# Designing a minibinder against a TCA17-like protein

The target is a TCA17-like protein from the yeast family Saccharomycetaceae. Its binding site is largely helical, with hydrophobic, polar and acidic side chains, and is bordered by strand and loop residues.

Target sequence: MSLVPCFVSLIDELDKPILIYVPNETENELNDVLKYNVLSNISLDYFESPLITWTSLDTKPLLKSIFQLEGVSVFGMLIKQTGLKIVIGFAQNTLNGGDDELKEIDQIFESVRKIYVRVKCNPLIANGDEISTVESLERKFDELFTSTEVEL

Starting binder, 84 residues: MSKASKFLMEIWNIKGEVAEKYNVKIRFFHSKEGGTIILEIGIKSNGKPLPDEEYEKVAKELFERFKEKIKKFDIDIELKAERR

Computed backbone of the complex, before any changes:
């Protein structure tokens, strides 16, 4: 996978954050981490907008480009069945405008959604304990986004 | 989880508590002036901005709680009212 997000946010049906994940957070400046969290919060207004269609006629979630701000392109997906909101930002300098870019982004959303479902439905996770859920999500996102770029 | 991430999770939870208490919607906006992050705070009821007096009541509680967290976590961020 060649495209790496600058943040991945999971937000529940009550607009409470489940996780705001920043790949390689220890390498990011405080300002960038704060910016990504604010961008995730801004996205909430777009999920409420009547002008945006979040599902197809057959109820399939649609990937939407929501806005671009401060060098970050922000995309969103609403899982209407559960109210889960997925918000993923990409640094604009990592987007090359190629024809397959949206397909790559869609595959990232699919991977994030799959990870979330697997963690939430995994009986080995302590009975839905929020701390264990967050820790499991962070580990799986680390495996997906951060551990494969340096081959030693 | 980083100090900044813990701070922002607490800020988001306080937003939810205050929004529930006053039956309003609270939204964050981001800007940056001279290297300082500015967190701008909009408060609406029924899709409309609050009248100034109601806004000030809600914002006073919200900003006091946010400032406590800014100090606790030593975060370099400034709070600003949006659309009074």
């Amino acid at each position: 996978m060649s495209l790496v997000p600058c943040f991945v946010s999971l937000i529940d049906e009550l607009d409470k954050p489940i996780l705001i994940y920043v790949p390689n957070e220890t390498e990011n400046e405080l300002n960038d981490v704060l910016k990504y969290n604010v961008l995730s919060n801004i996205s909430l207004d777009y999920f409420e907008s009547p002008l945006i269609t979040w599902t197809s006629l057959d109820t399939k979630p649609l990937l939407k480009s929501i806005f671009q701000l401060e060098g970050v392109s922000v995309f969103g997906m609403l899982i209407k069945q559960t109210g889960l909101k997925i918000v993923i930002g990409f640094a604009q300098n990592t987007l090359n405008g190629g024809d397959d870019e949206l397909k790559e982004i869609d595959q990232i959303f699919e991977s994030v959604r799959k990870i979330y479902v697997r963690v939430k439905c995994n009986p080995l996770i302590a009975n839905g304990d929020e701390i264990s859920t967050v820790e499991s999500l962070e580990r799986k996102f680390d495996e997906l986004f951060t551990s494969t770029e340096v081959e030693l | 989880m980083s100090k900044a991430s813990k701070f922002l999770m607490e800020i988001w939870n306080i937003k939810g508590e205050v929004a529930e208490k006053y039956n309003v919607k609270i939204r964050f906006f981001h800007s940056k002036e001279g290297g300082t992050i500015i967190l701008e705070i909009g408060i609406k009821s029924n899709g409309k901005p609050l009248p100034d007096e109601e806004y000030e009541k809600v914002a006073k509680e919200l900003f006091e709680r946010f400032k406590e967290k800014i100090k606790k976590f030593d975060i370099d961020i400034e709070l600003k009212a949006e659309r009074r």

Every structure and binding outcome here is predicted by computation rather than measured. Each step mutates the template, the best binder so far, and is compared with it.

## The region around target Asn41

Step 1 pairs K15W in helix 1 with F28M in strand 1 and is computed to be unfavorable. In the template, binder Lys15 grazes target Asn41 and Leu44, while binder Phe28 rests against Asn41 and hydrogen-bonds to it through the main chain. The variant cannot be placed reliably, so its contacts offer no explanation. The template stays.

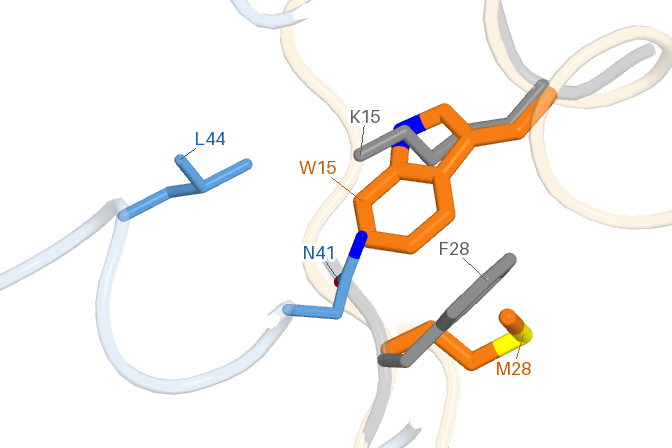
F28M and K15W near target Asn41 and Leu44, with the variant laid onto the earlier pose (old side chains gray, new ones orange, target residues blue). The close-ups each come from a single predicted structure, whose polar contacts are dashed; a bond that most other predictions lack is treated as absent in the text.

Step 2 introduces W12S and F29A, and the modelled interaction gets much weaker. Binder Trp12, in helix 1, lies against target Ile11, Pro17, Ile20, Ser40, Asn41 and Leu44 and hydrogen-bonds to the Asp15 backbone. Binder Phe29 only skims the target. No dependable pose emerges, and the pair is dropped. Serine cannot cover what an indole ring covers, which is the likelier cause, though neither mutation is tested alone.

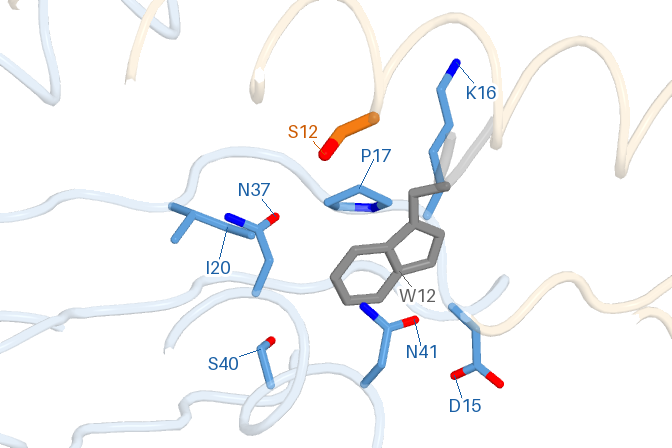
W12S among target Asp15, Lys16, Pro17, Ile20, Asn37, Ser40 and Asn41.

With K15R and K44R in step 3, the modelled interaction gets stronger. Binder Arg15 gains a hydrogen bond to the target's Asp15 backbone. On strand 2, where Lys44 has no lasting partner, binder Arg44 forms a salt bridge with target Asp45. Arginine's longer reach and broad hydrogen-bonding head plausibly help at either position. Both mutations enter the template.

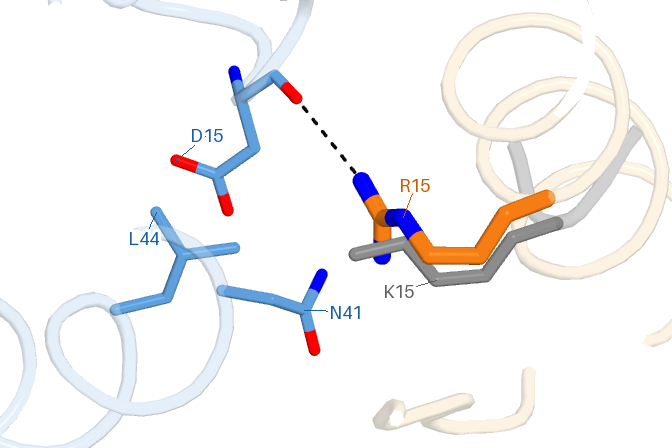
K15R beside target Asp15, Asn41 and Leu44.

Step 4, R15K with F28Y, is computed to be unfavorable. Binder Lys15 turns to target Asn41 and leaves the Asp15 backbone, which binder Trp12 picks up. Binder Tyr28 touches target Val38 but loses phenylalanine's packing and backbone bond with Asn41. Next door, binder Arg27 loses its salt bridge to target Glu48, suggesting that strand 1 sits less well. Neither mutation is kept.

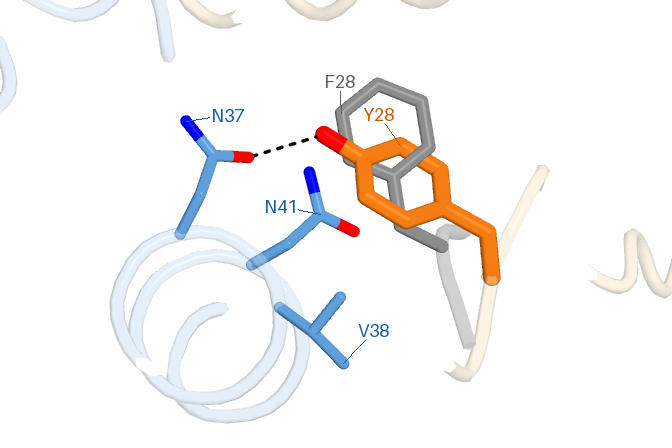
F28Y with target Asn37, Val38 and Asn41.

## The region around target Leu30 and Leu34

Step 5 makes a single mutation on strand 2, L39I, and the modelled interaction weakens sharply. Binder Leu39 only brushes target Leu34, yet the isoleucine variant has no trustworthy pose. So slight a contact does not explain the result. Moving the branch toward the backbone may disturb the binder's own packing. Leu39 stays.

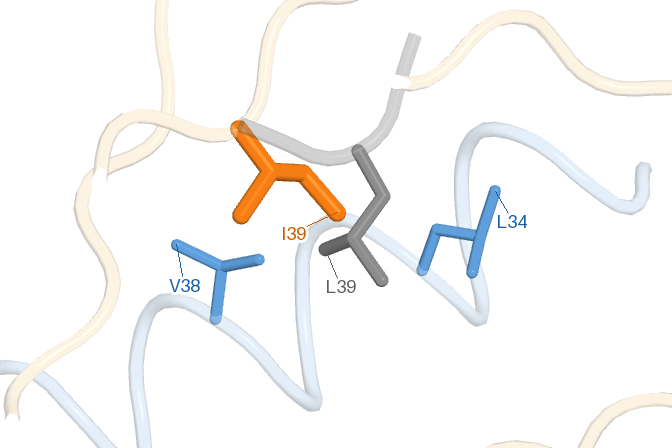
L39I near target Leu34 and Val38.

In step 6, I37L on the same strand makes the modelled interaction much stronger. Both side chains lie against target Leu30 and Asn31, so the visible gains are elsewhere: binder Phe28 now meets target Val38, binder His30 presses against target Glu70, and binder Ile77 reaches target Leu34. Leucine's shape apparently lets the surrounding surface settle closer. The two isomers are equally hydrophobic in broad terms, but they are not interchangeable at an interface. Leu37 is carried forward.

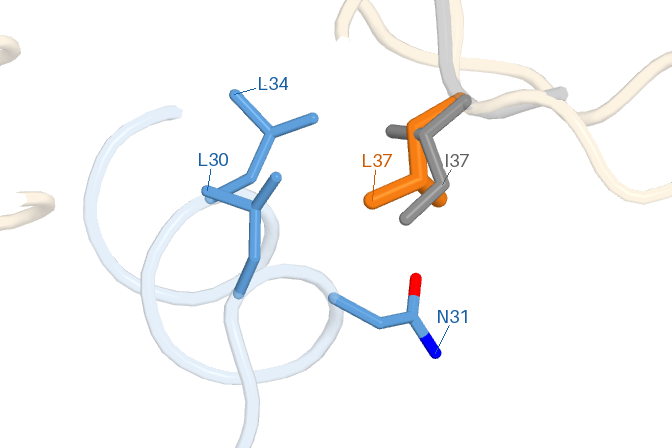
I37L with target Leu30, Asn31 and Leu34.

Step 7 combines A4L with H30K and is computed to be favorable. Near the start of helix 1, binder Leu4 fills space against target Leu30 and Val33 that alanine hardly reaches. On strand 1, binder Lys30 keeps histidine's contact with target Leu34 and Lys35, gives up Val38, adds a hydrogen bond to Asn31 and turns the hydrogen bond with Glu70 into a salt bridge. Binder Ser2 and Leu8 lose some packing. Added hydrophobic burial and charge pairing could each contribute, and both mutations join the template.

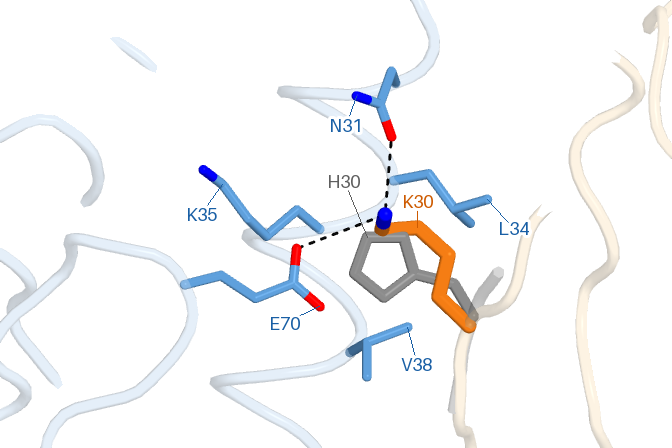
H30K among target Asn31, Leu34, Lys35, Val38 and Glu70.

## Contacts with target Glu25, Asp15 and Asn41

The modelled interaction gets weaker in step 8, with S5D and R15Q. Binder Ser5 hydrogen-bonds to target Glu25, whereas aspartate sets a negative charge beside that carboxylate. Binder Gln15 bonds to target Asn41 in place of the Asp15 backbone, and binder Phe28 slips off target Val38. Repulsion and the lost arginine bond are both plausible costs. The template is unchanged.

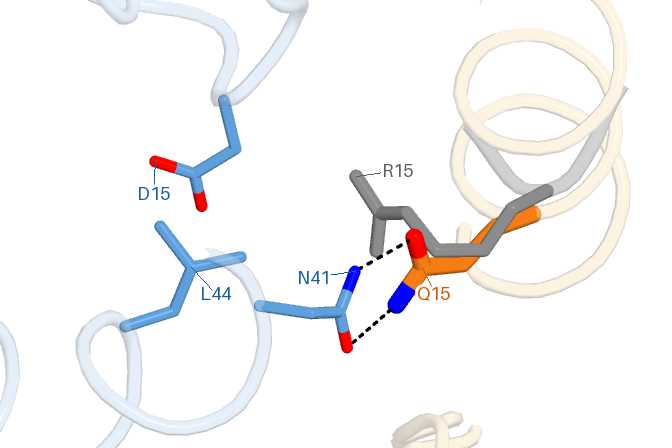
R15Q near target Asp15, Asn41 and Leu44.

Step 9 tests R15Y alone, which is computed to be unfavorable. Tyrosine finds no persistent partner, and the bond to the target's Asp15 backbone disappears. Binder Trp12 also loses a hydrogen bond to target Asn37, while new bonds at the binder's N-terminus evidently do not compensate. Lysine, glutamine and tyrosine all miss the Asp15 backbone, suggesting that arginine's particular geometry matters. Arg15 is retained.

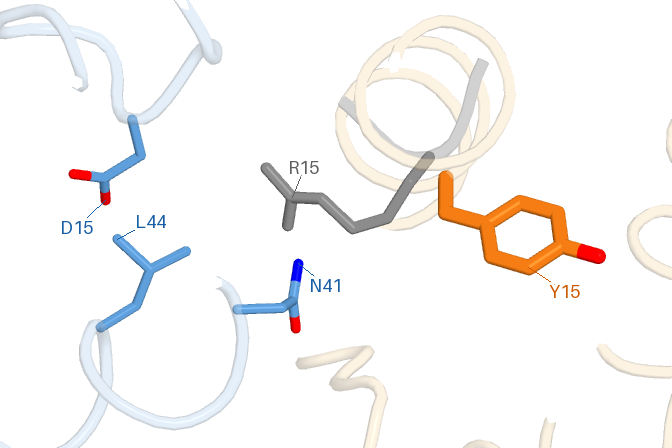
R15Y beside target Asp15, Asn41 and Leu44.

F28Q and R44K, in step 10, weaken the modelled interaction. Binder Gln28 still touches target Asn41 but loses the backbone bond to it and the contact with Val38. Binder Lys44 lets go of target Asp45, and binder Arg15 loses its backbone partner too. The cost could come from either mutation, and both are discarded.

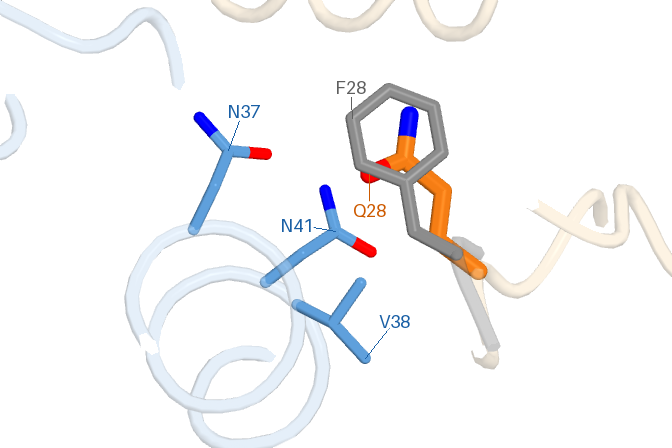
F28Q with target Asn37, Val38 and Asn41.

## The binder's strands and their partners

Step 11 applies I26Q and F28M to strand 1 and is computed to be strongly unfavorable. Binder position 26 remains at the fringe of target Asn41, and Met28 reproduces phenylalanine's contacts with target Val38 and Asn41. Between them, however, binder Arg27 loses its packing against target Asn41, Leu44 and Asp45. A polar residue at 26 or a flexible one at 28 may unsettle the strand. The template stands.

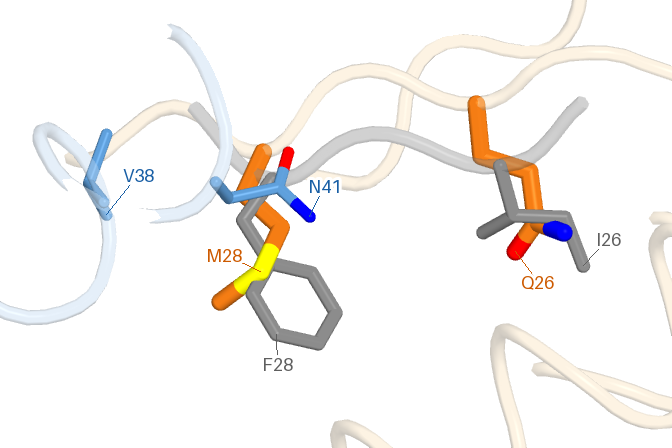
F28M and I26Q near target Val38 and Asn41.

In step 12, R27V with L39G leaves the modelled interaction far weaker. Binder Arg27 lays its long side chain along target Asn41, Leu44 and Asp45 and forms salt bridges with Asp45 and Glu48. Valine has neither that reach nor that charge, and glycine at binder position 39 may loosen the fold. The variant's position on the target is uncertain, so these remain inferences. The pair is set aside.

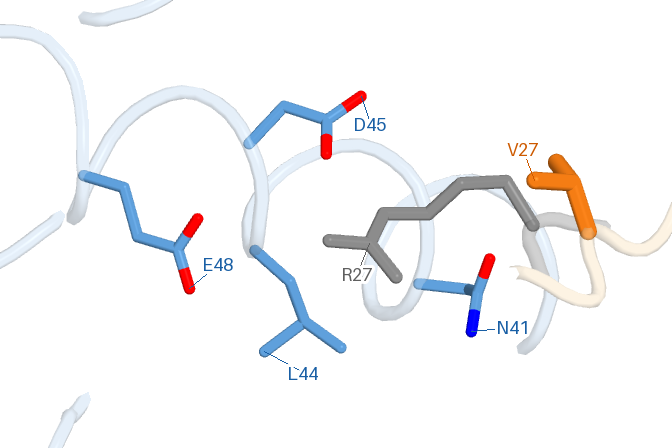
R27V facing target Asn41, Leu44, Asp45 and Glu48.

Step 13, R15Q with L37Q, is computed to be highly unfavorable. Binder Gln15 again trades the target's Asp15 backbone for Asn41. Binder Gln37 keeps target Asn31 but loses Leu30, as does binder Ile75, and binder Lys30 comes away from target Leu34. A polar amide probably suits this hydrophobic patch poorly, although its share of the loss is not isolated. Neither mutation is adopted.

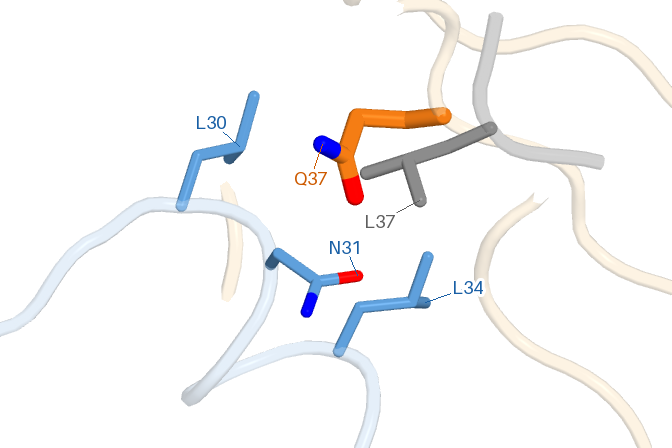
L37Q with target Leu30, Asn31 and Leu34.

With F28L alone in step 14, the modelled interaction gets much weaker. Binder Leu28 preserves the packing and backbone bond with target Asn41 but no longer reaches Val38, even as binder Leu8 and Trp12 gain contacts. Val38 cannot be the whole story, since the tyrosine and methionine variants that touch it also fall short, albeit alongside other mutations. The flat, nonpolar phenyl ring may best fit both the target and the binder's own core. Phe28 remains.

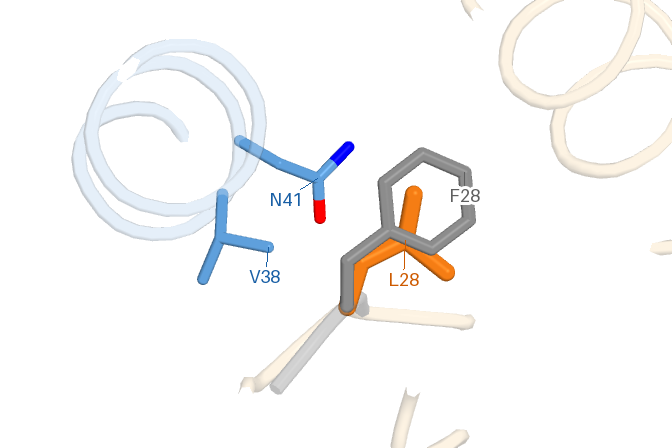
F28L near target Val38 and Asn41.

## Helix 1 and the surrounding positions

Step 15 brings S5T and N13L into helix 1, and the modelled interaction weakens greatly. Binder Thr5 keeps the hydrogen bond to target Glu25, and binder Leu13 makes firmer contact with target Lys16 than asparagine does. These contacts do not account for the decline, and the pair is left out.

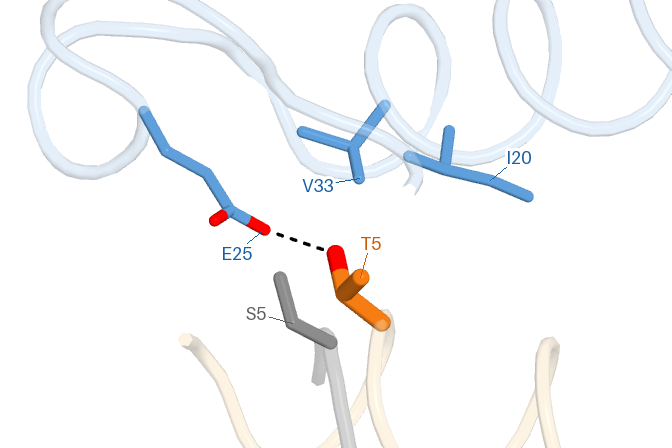
S5T near target Ile20, Glu25 and Val33.

M9I and F29A, in step 16, are computed to be unfavorable. Binder Ile9 sits against target Pro17 as methionine does, and binder position 29 still only grazes target Val38. The contacts give no clear reason, though isoleucine's lower helix preference or the loss of an aromatic ring could matter. The template carries on.

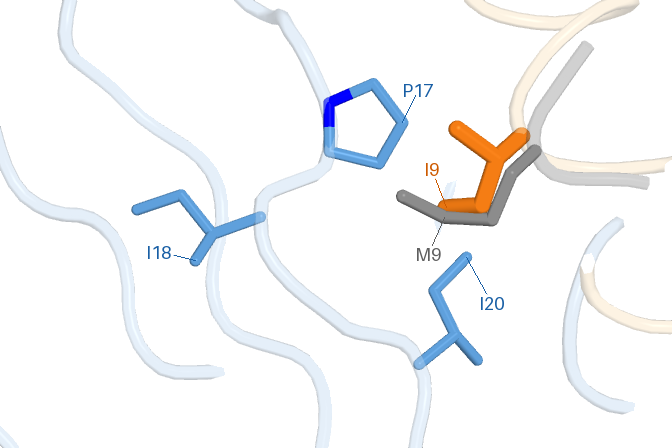
M9I with target Pro17, Ile18 and Ile20.

Step 17 joins S5D to the loop mutation D76S, and the modelled interaction becomes far weaker. Binder Asp5 forfeits the hydrogen bond to target Glu25 and places its negative charge near both Glu25 and Glu138. Binder position 76 stays marginal to target Leu30. Repulsion is the likelier cause, consistent with step 8, although aspartate is never tested alone. Both mutations are dropped.

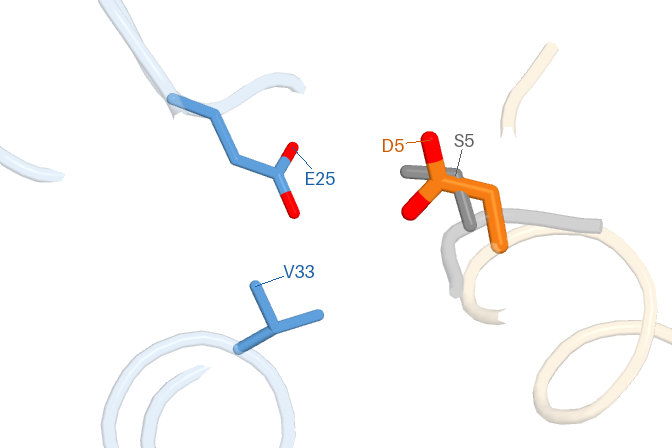
S5D beside target Glu25 and Val33.

Step 18, R27H with I75V, is computed to be very unfavorable. Histidine is shorter than arginine and mostly neutral, so it is unlikely to sustain the salt bridges with target Asp45 and Glu48. Valine also trims the binder loop side chain that touches target Leu30. With no reliable pose, the effects cannot be separated, and the template stays.

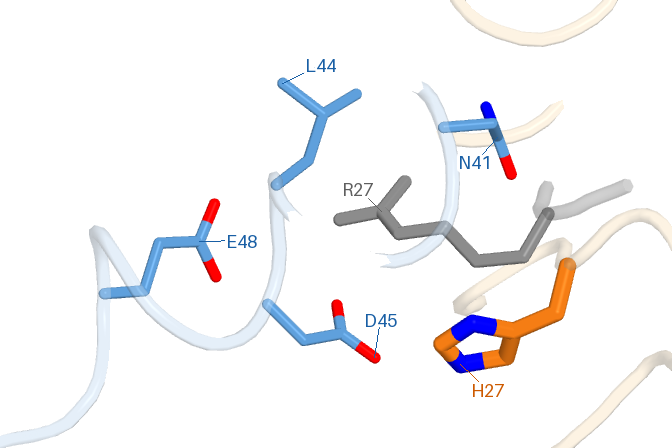
R27H facing target Asn41, Leu44, Asp45 and Glu48.

Step 19 introduces L8F and D74N, and the modelled interaction gets stronger. Binder Leu8 contacts only target Asn37, whereas Phe8 spreads across Leu30, Val33, Leu34 and Asn37. Binder loop position 74 makes no lasting contact before or after. The ring's wider hydrophobic coverage is the probable benefit, though removing a negative charge may also help. Both mutations are kept.

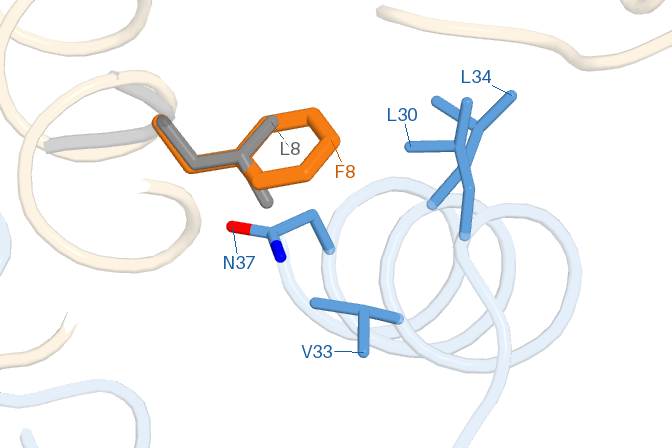
L8F with target Leu30, Val33, Leu34 and Asn37.

## The resulting complex

The best design is the one from step 19, carrying A4L, L8F, K15R, H30K, I37L, K44R and D74N. Its modelled interaction is much stronger than the starting binder's, and its interface is predicted with confidence.

Final sequence: MSKLSKFFMEIWNIRGEVAEKYNVKIRFFKSKEGGTLILEIGIRSNGKPLPDEEYEKVAKELFERFKEKIKKFNIDIELKAERR

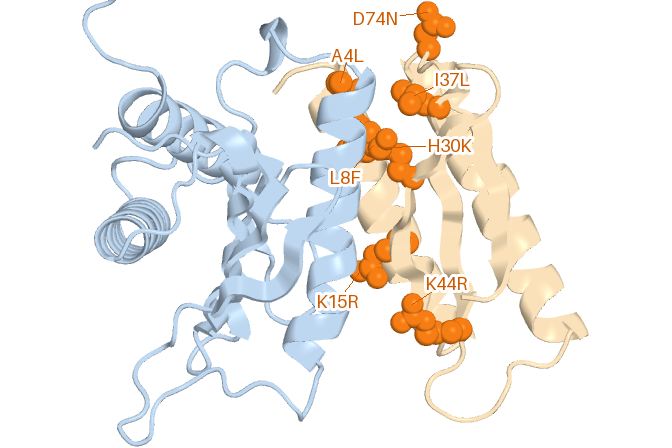
The whole final complex, with the target pale blue, the binder pale orange and side chains that differ from the start as orange spheres.

## What this target wants from a binder

The predictions favor well-fitted hydrophobic cover over the target's Leu30, Val33 and Leu34 patch, supplied by binder Leu4, Phe8, Leu37 and Ile75. Binder Trp12 spans target Ile11, Pro17, Ile20, Ser40 and Asn41, and binder Phe28 lies against target Val38 and Asn41, with a backbone bond to the latter.

Around these, the predictions favor long, positively charged side chains: binder Lys25, Arg27 and Arg44 toward target Asp45 and Glu48, binder Lys30 toward target Glu70, and binder Arg15 toward the target's Asp15 backbone. Binder Ser5 offers a small, neutral hydrogen-bond donor to target Glu25.

Designs are predicted to fare worse with an acid at binder position 5, a polar residue at 37, a small residue at 12, or replacements for Arg15, Arg27 and Phe28, though much of this evidence comes from paired mutations. Single mutations show that shape matters even among hydrophobic residues: leucine is favored over isoleucine at 37 and 39, and phenylalanine over leucine at 28.